Our target was a FLYWCH-type domain-containing protein from Papilionoidea: MFSDKIQFLPTLGGKTIVMYQNYTFSYVNGKRCLRCSRKLTMKCDARLTLDAQGNIVSALTKHNHPPPKFHRTSEGLYIKLQ

We started from this antibody Fv, its heavy chain (HC) and light chain (LC) each numbered sequentially: VH: QVQLVQSGAEVKKPGSSVKVSCKASGYTIIDNVTHWVRQAPGQGLEWIGYIDPEDGDTEYNQKFKDKATITADESTNTAYMELSSLRSEDTAVYYCARLYVPSTYWGQGTLVTVSS VL: DIQMTQSPSTLSASVGDRVTITCSASSSISYVHWYQQKPGKAPKLLIYTTSSLASGVPARFSGSGSGTEFTLTISSLQPDDFATYYCHQLQYLPQTFGQGTKVEVK

Co-folded model of the target and the binder:
């Protein structure tokens, strides 16, 4: 029950994904701006901006799709199911 | 079996560019994250960036933002990294890598030497 | 940027020794990966998500830690273990490695 806190989750592919309110986000241009993981596939415009300490400074959390289905392994890895 | 084979060593003059190739076999480049990591002679590992074609996520270490361009070609199953405006401090072994857990696969490395 | 500082930078040890390598992060992070590298070779994954053994890695390797302090331990050093070891953080961009710890023959 950590949906109201930002989470940094390891993935299989050697990158960390950011989860907030059960949606996932990826960094943009190596900066503290993050876009919804489905920006390109679903044209979702949700985004986050973080400060230097990793706290949310602004959030646009209206998504045009349901939260992704996922599994967390016993090692803590995020695995997208759909 | 998973394998990454990189293009051969390059000797370049300052100011020129180089494009290092990384051909994948045993998996599809378009379905996987490919990382680039460099190691200057006698030095540690330095992350350059990655390309994740699944979500269009291409990210760079800001140190290399204007130096490196990472791309992937689905038709040849090959990732590329181009380095521009080469300087002597760009001399390093450059690795492409599939940094998956619980197993990683690395290319053999490409030595790029920049000298007058 | 998150700086990863390994200690020690160089470690002289004998076969059979217990070896401990630490990695300090400049800010709190959730996990690290550990790599082994031998001269002239690409790095090899040893430990992922702080404490999980990578495929084919002997049980004498272990990892632990949280927050800013992470540890790689070799319980009984073997001849194959003389190498350089790197910790890796990937929670924040740029991803960063520690400067490396060279484990060499005493």
């Amino acid at each position: 029950m950590f949906s109201d806190k930002i989470q940094f989750l390891p993935t299989l592919g050697g990158k960390t994904i950011v989860m907030y309110q059960n949606y996932t986000f990826s960094y943009v241009n190596g900066k503290r701006c993050l876009r919804c993981s489905r920006k390109l596939t679903m044209k979702c415009d949700a985004r986050l901006t973080l400060d230097a300490q990793g706290n949310i400074v602004s959030a646009l959390t209206k998504h045009n799709h349901p939260p992704p289905k996922f599994h967390r392994t016993s090692e803590g890895l995020y695995i997208k199911l759909q | 079996q998973v394998q990454l084979v990189q293009s051969g060593a390059e000797v370049k003059k300052p100011g020129s560019s180089v494009k290092v190739s990384c051909k994948a076999s045993g998996y599809t480049i378009i379905d996987n994250v490919t990382h680039w990591v460099r190691q200057a002679p006698g030095q540690g590992l330095e992350w350059i960036g990655y390309i994740d074609p699944e979500d269009g996520d291409t990210e760079y270490n800001q140190k290399f933002k204007d130096k490196a361009t990472i791309t992937a070609d689905e038709s040849t199953n090959t990732a590329y990294m181009e380095l521009s405006s080469l300087r002597s401090e760009d001399t390093a072994v450059y690795y492409c890598a599939r940094l998956y857990v619980p197993s990683t696969y690395w290319g053999q490395g490409t030595l790029v030497t920049v000298s007058s | 940027d998150i700086q990863m500082t390994q200690s020690p930078s160089t470690l002289s040890a004998s076969v059979g020794d217990r070896v401990t390598i630490t990695c300090s992060a400049s800010s709190s992070i959730s996990y690290v990966h550990w790599y082994q590298q031998k001269p002239g070779k690409a790095p090899k994954l040893l430990i992922y998500t702080t404490s999980s053994l990578a495929s084919g890695v002997p049980a004498r390797f272990s990892g632990s830690g949280s927050g800013t302090e992470f540890t790689l331990t070799i319980s009984s050093l073997q001849p194959d273990d003389f190498a350089t070891y790197y910790c890796h953080q990937l929670q924040y961009l740029p991803q960063t490695f520690g400067q490396g710890t060279k484990v060499e023959v005493k």

Every structure and binding outcome here came from computation, and none was measured.

Round one took HC Asp57 to Glu in CDR-H2 and HC Tyr100 to Trp in CDR-H3. Predicted affinity stayed level with the starting design, which remained our reference. The longer acid kept the salt bridge to the target's Lys15 and also reached Arg35, while tryptophan stayed against target Leu12 but lost Gly13.

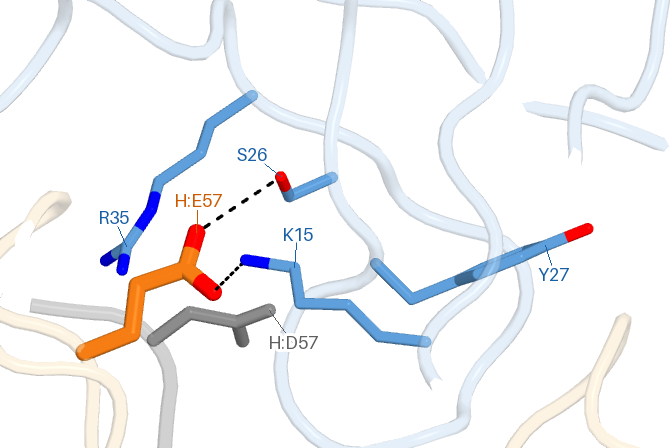
HC Asp57 to Glu near target Lys15 and Arg35, with the old side chain gray, the new one orange and the target blue. Here and below, any dashes link polar atoms that lie close in one sampled model; the text counts only contacts that most of the models share.

Next came LC Ser52 to Tyr in CDR-L2 and LC Leu90 to Thr in CDR-L3. The model had this variant binding no differently. Tyrosine leaned on the target's Glu75, which serine had only grazed. Threonine added a hydrogen bond to target Thr16 but gave up leucine's packing against Gly14 and Lys15, so gains and losses may have cancelled.

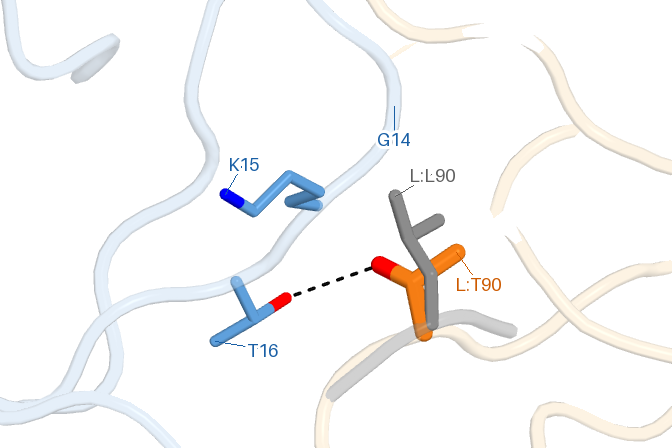
LC Leu90 to Thr beside target Gly14, Lys15 and Thr16.

LC Thr49 to Lys, in CDR-L2, was predicted to leave a poorer binder. Threonine had rested against the target's Pro10 and Leu77. The variant could not be placed reliably, but a long, charged side chain plausibly suited that nonpolar patch badly.

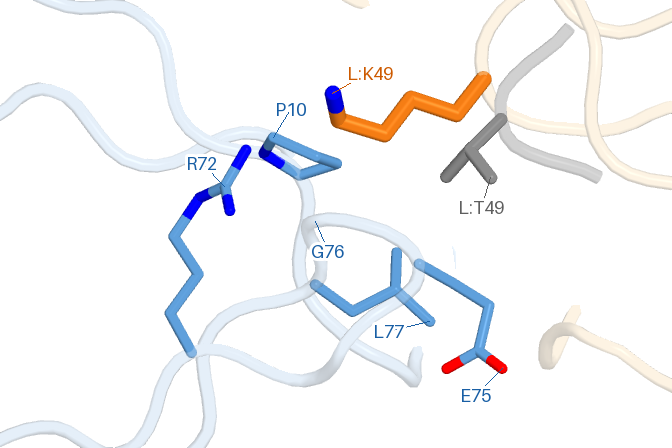
LC Thr49 to Lys with target Pro10, Glu75 and Leu77.

With HC Tyr100 to Leu, the modelled complex formed about as readily. Like tryptophan earlier, leucine held the target's Leu12 and let go of Gly13, suggesting that a hydrophobic side chain was enough here.

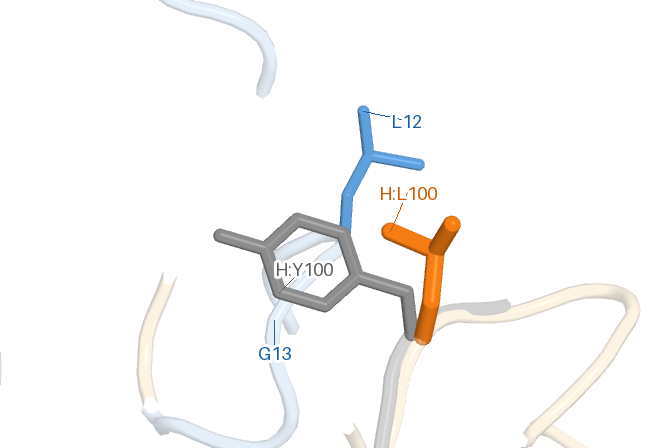
HC Tyr100 to Leu beside target Leu12 and Gly13.

Round five paired HC Pro102 to Tyr, in CDR-H3, with LC Ser52 to Lys. The predicted hold was neither tighter nor looser. Where proline had made no lasting contact, tyrosine met the target's Leu12 and Leu77 and hydrogen-bonded to Glu75, which the new lysine also touched. However, HC Leu99 lost its backbone bond to target Gly14, and HC Val101 its packing against Leu12.

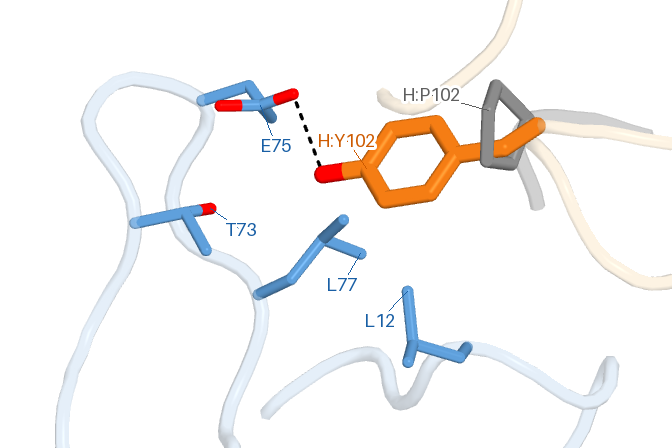
HC Pro102 to Tyr among target Leu12, Glu75 and Leu77.

We then came to HC His35 to Tyr in CDR-H1 and LC Gln95 to Tyr in CDR-L3. This variant was expected to bind more loosely. Histidine had hydrogen-bonded to the target's backbone at Gly13 and Gly14, and its replacement bonded to Gly14 and Lys15 instead. The LC tyrosine lost glutamine's bond to Gly14 and merely brushed Thr16. HC Leu99's backbone bond went too, suggesting that the rings disturbed a close fit.

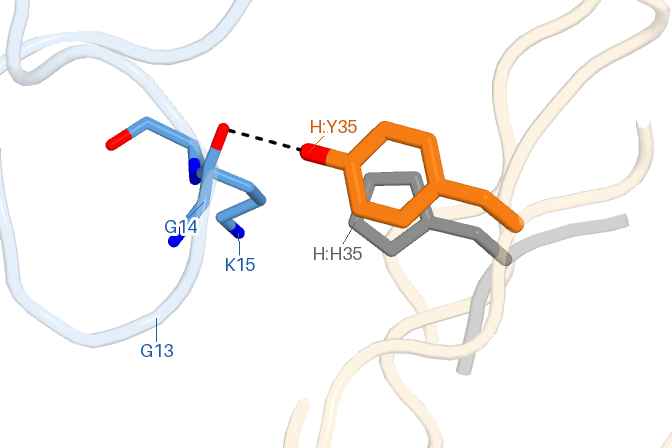
HC His35 to Tyr at target Gly13, Gly14 and Lys15.

For HC Tyr50 to Glu with HC Glu54 to Tyr, both in CDR-H2, computed affinity fell sharply. The original tyrosine had lain against the target's Lys15, and the original glutamate had formed a salt bridge with Lys80. No dependable structure emerged, and either loss could have mattered.

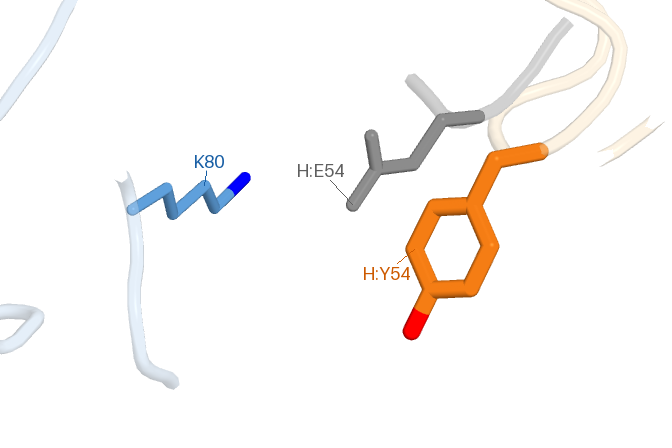
HC Glu54 to Tyr near target Lys80.

HC Asp52 to Thr in CDR-H2, together with LC Ser30 to Gly in CDR-L1, made the design bind worse in the model. A salt bridge to the target's Lys15 became a neutral hydrogen bond, and HC Asp55 lost its bridge to that lysine too. Glycine dropped only a faint contact with target Phe8, so weaker charge pairing seemed the likelier cause.

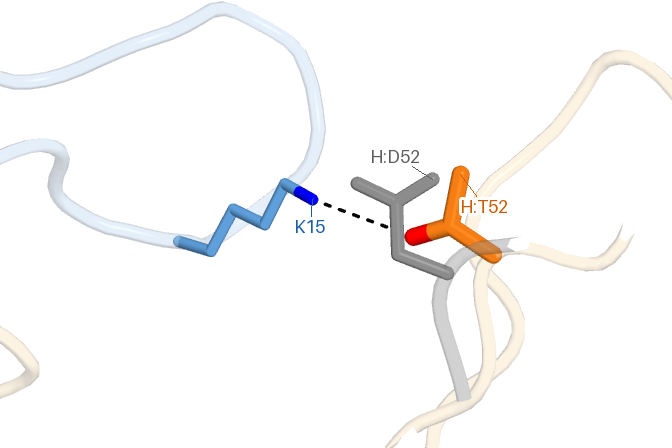
HC Asp52 to Thr beside target Lys15.

In CDR-L3, LC Tyr92 to Phe with LC Gln95 to Arg was predicted to give a much poorer binder. Tyrosine had touched the target's Phe8, and glutamine had bonded to the Gly14 backbone. Without a trustworthy pose, we could only suspect the more drastic change, which brought a large positive side chain near target Lys15.

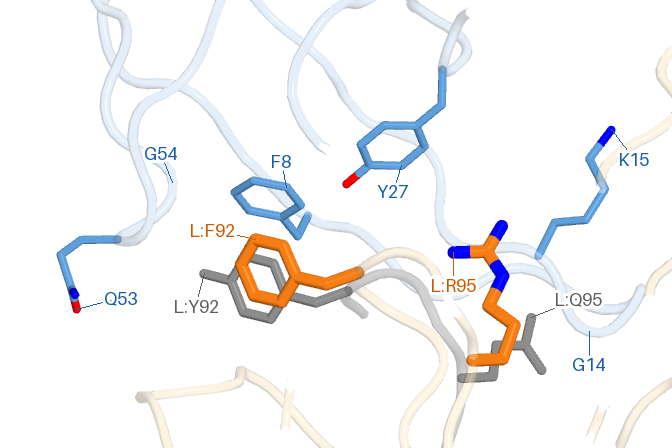
LC Tyr92 to Phe and LC Gln95 to Arg with target Phe8, Gly14, Lys15 and Gly54.

After HC Glu59 to Thr in CDR-H2 and HC Val101 to Met in CDR-H3, the computed complex formed less readily. Glutamate had stretched along the target's Tyr27, Val28 and Asn29, bonding to the backbone of Asn29 and Gly30. The shorter threonine scarcely reached Tyr27. Methionine kept valine's backbone bond to target Leu12 and its contact with Leu77, but no longer nestled against Leu12.

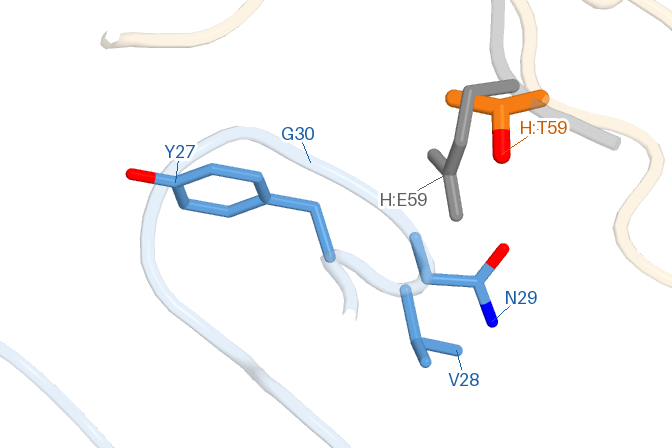
HC Glu59 to Thr with target Tyr27, Val28, Asn29 and Gly30.

Round eleven tried HC His35 to Tyr alone, and the predicted hold loosened. Tyrosine still bonded to the target's Gly14 but not to Gly13, while HC Leu99 and LC Gln95 both lost their bonds to Gly14. The larger ring apparently sufficed to upset its neighbours.

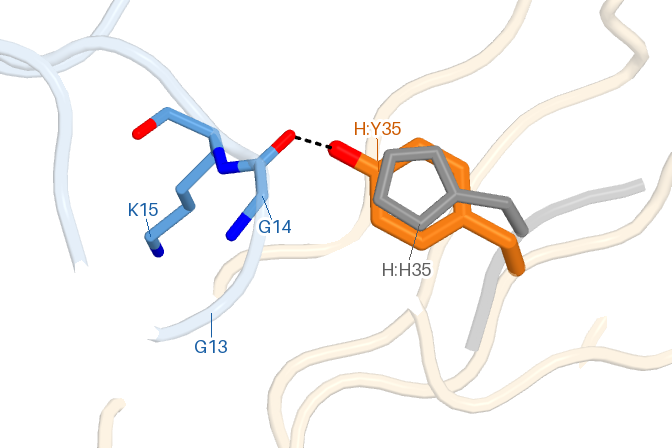
HC His35 to Tyr beside target Gly13, Gly14 and Lys15.

With LC Ser52 to Leu, the design was expected to bind more loosely, and its placement was uncertain. Serine had hardly met the target's Glu75, and the larger tyrosine and lysine had been tolerated in paired mutations. The contacts did not explain this result.

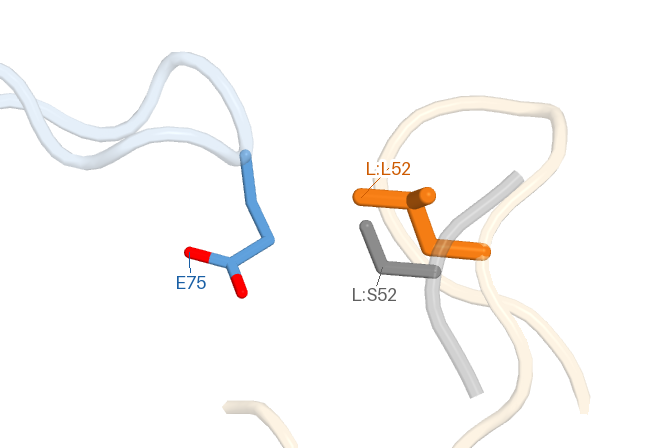
LC Ser52 to Leu near target Glu75.

For HC Leu99 to Tyr in CDR-H3 with LC Leu93 to Arg in CDR-L3, predicted affinity dropped steeply. The HC leucine had bonded backbone to backbone with the target's Gly14, and the LC leucine had covered Tyr27 and Gly30. The model found no convincing arrangement, and either added bulk or added charge could have been responsible.

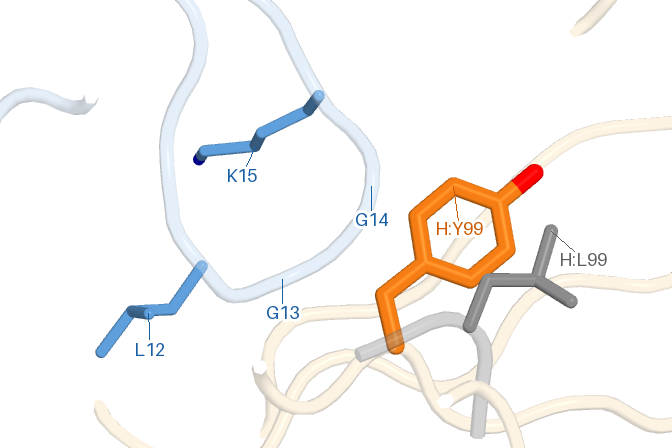
HC Leu99 to Tyr, laid onto the earlier design's pose, with target Leu12, Gly13, Gly14 and Lys15.

HC Val33 to Ile in CDR-H1, with HC Leu99 to Met, made the design bind better in the model. Isoleucine kept valine's contact with the target's Gly13 and extended to Lys15, while flexible methionine preserved the backbone bond to Gly14. A snugger fit may have outweighed LC Thr49 losing touch with target Leu77. Neither mutation was tested alone, and both entered the new reference.

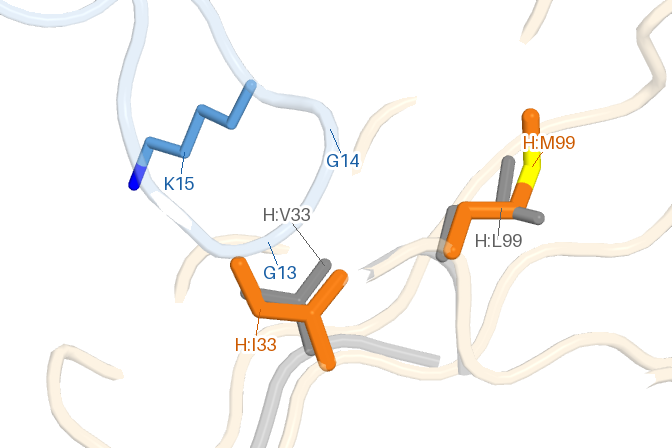
HC Val33 to Ile and HC Leu99 to Met around target Gly13, Gly14 and Lys15.

Against that reference, HC Met99 to Trp was predicted to leave a far poorer binder. The backbone bond to the target's Gly14 disappeared, and tryptophan only skimmed Leu12, Gly13 and Gly14. HC Tyr100 and LC Leu90 also lost contacts with this stretch. Together with the earlier tyrosine variant, this suggested little room for an aromatic ring.

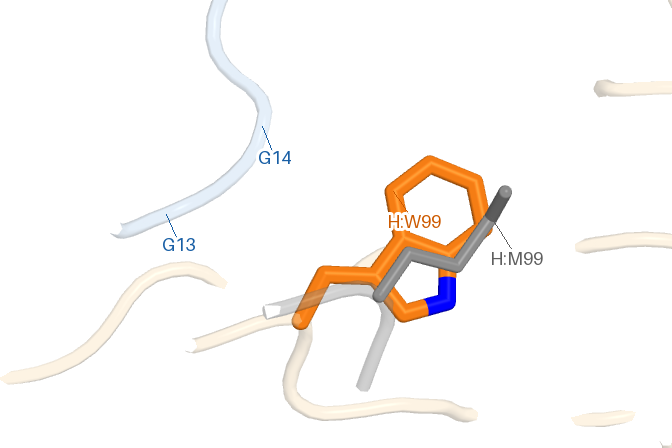
HC Met99 to Trp beside target Gly13 and Gly14.

With HC Asp57 to Met and LC Tyr92 to Phe, the modelled complex formed more readily. Methionine traded the salt bridge to the target's Lys15 for packing against Val28 and Arg35. Phenylalanine kept target Phe8 and touched Gly54, as tyrosine had in some variants. We could not divide the credit, but the result pointed further toward arginine as the trouble in round nine. Both mutations joined the reference.

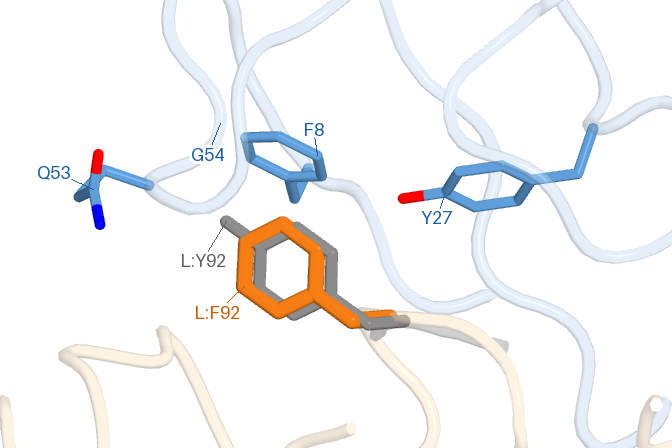
LC Tyr92 to Phe with target Phe8 and Gly54.

Then came HC Asp52 to Tyr and, in CDR-L1, LC Tyr31 to Trp. The predicted hold was much looser, with no reliable pose. The pair removed the acid facing the target's Lys15, along with a tyrosine that had lain on Pro10 and hydrogen-bonded to Thr16. Either lost interaction, or the larger side chains, could have been the cause.

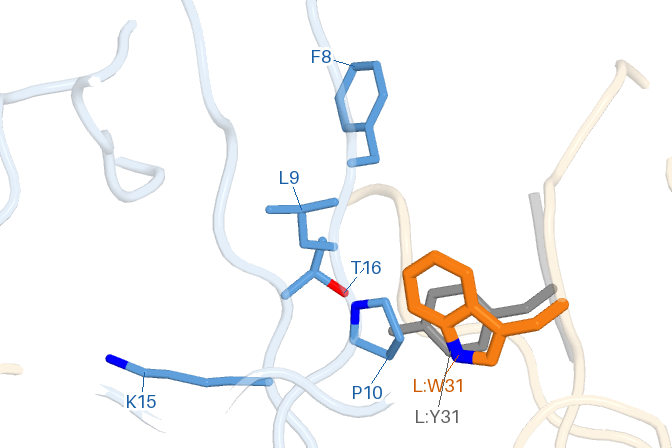
LC Tyr31 to Trp near target Pro10 and Thr16.

With LC Gln91 to Thr, in CDR-L3, the design was expected to bind more tightly. Both residues touched the target's Phe8 and bonded through their backbone to Tyr27, so the contacts did not explain the gain. Perhaps the compact, branched threonine steadied the loop. This variant became the reference.

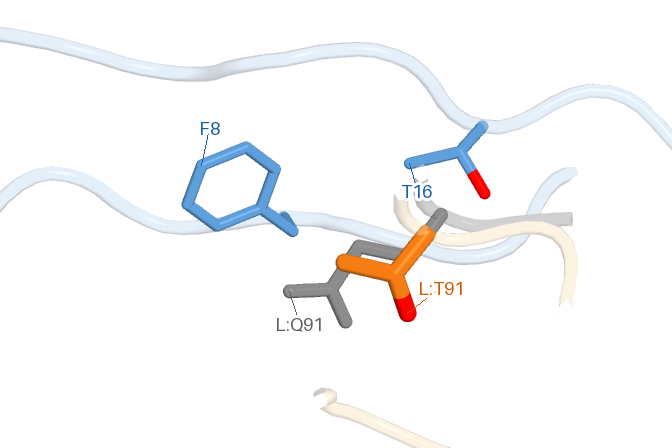
LC Gln91 to Thr beside target Phe8 and Thr16.

That was the best design overall, carrying HC Ile33, Met57 and Met99 with LC Thr91 and Phe92. Its interface was modelled with confidence, and it was predicted to bind far better than the start: VH: QVQLVQSGAEVKKPGSSVKVSCKASGYTIIDNITHWVRQAPGQGLEWIGYIDPEDGMTEYNQKFKDKATITADESTNTAYMELSSLRSEDTAVYYCARMYVPSTYWGQGTLVTVSS VL: DIQMTQSPSTLSASVGDRVTITCSASSSISYVHWYQQKPGKAPKLLIYTTSSLASGVPARFSGSGSGTEFTLTISSLQPDDFATYYCHQLTFLPQTFGQGTKVEVK

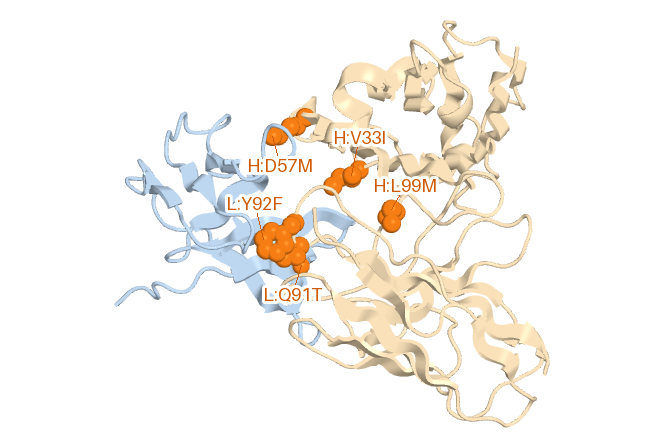
The final complex, with the target pale blue, the binder pale orange and side chains that differ from the start as orange spheres.

So what did this target want? The predictions favored a close fit around its Leu12 to Thr16 stretch, with hydrogen bonds to its backbone from HC His35, Met99 and Val101 and LC Gln95, and hydrophobic cover from HC Ile33 and LC Leu90. They favored keeping HC Tyr50 and Asp52 at target Lys15, HC Glu54 at Lys80, and the long HC Glu59 at Asn29 and Gly30, whereas HC 57 could give up its charge for methionine's packing.

On the LC side, they favored Thr91 and Phe92 against target Phe8, Tyr31 and a small, uncharged Thr49 against Pro10, and Leu93 against Tyr27. HC 100 accepted several hydrophobic side chains. The predictions argued against large aromatic rings at HC 35 and 99, lysine at LC 49 and leucine at LC 52, and, less certainly because those mutations came in pairs, against arginine at LC 93 or 95.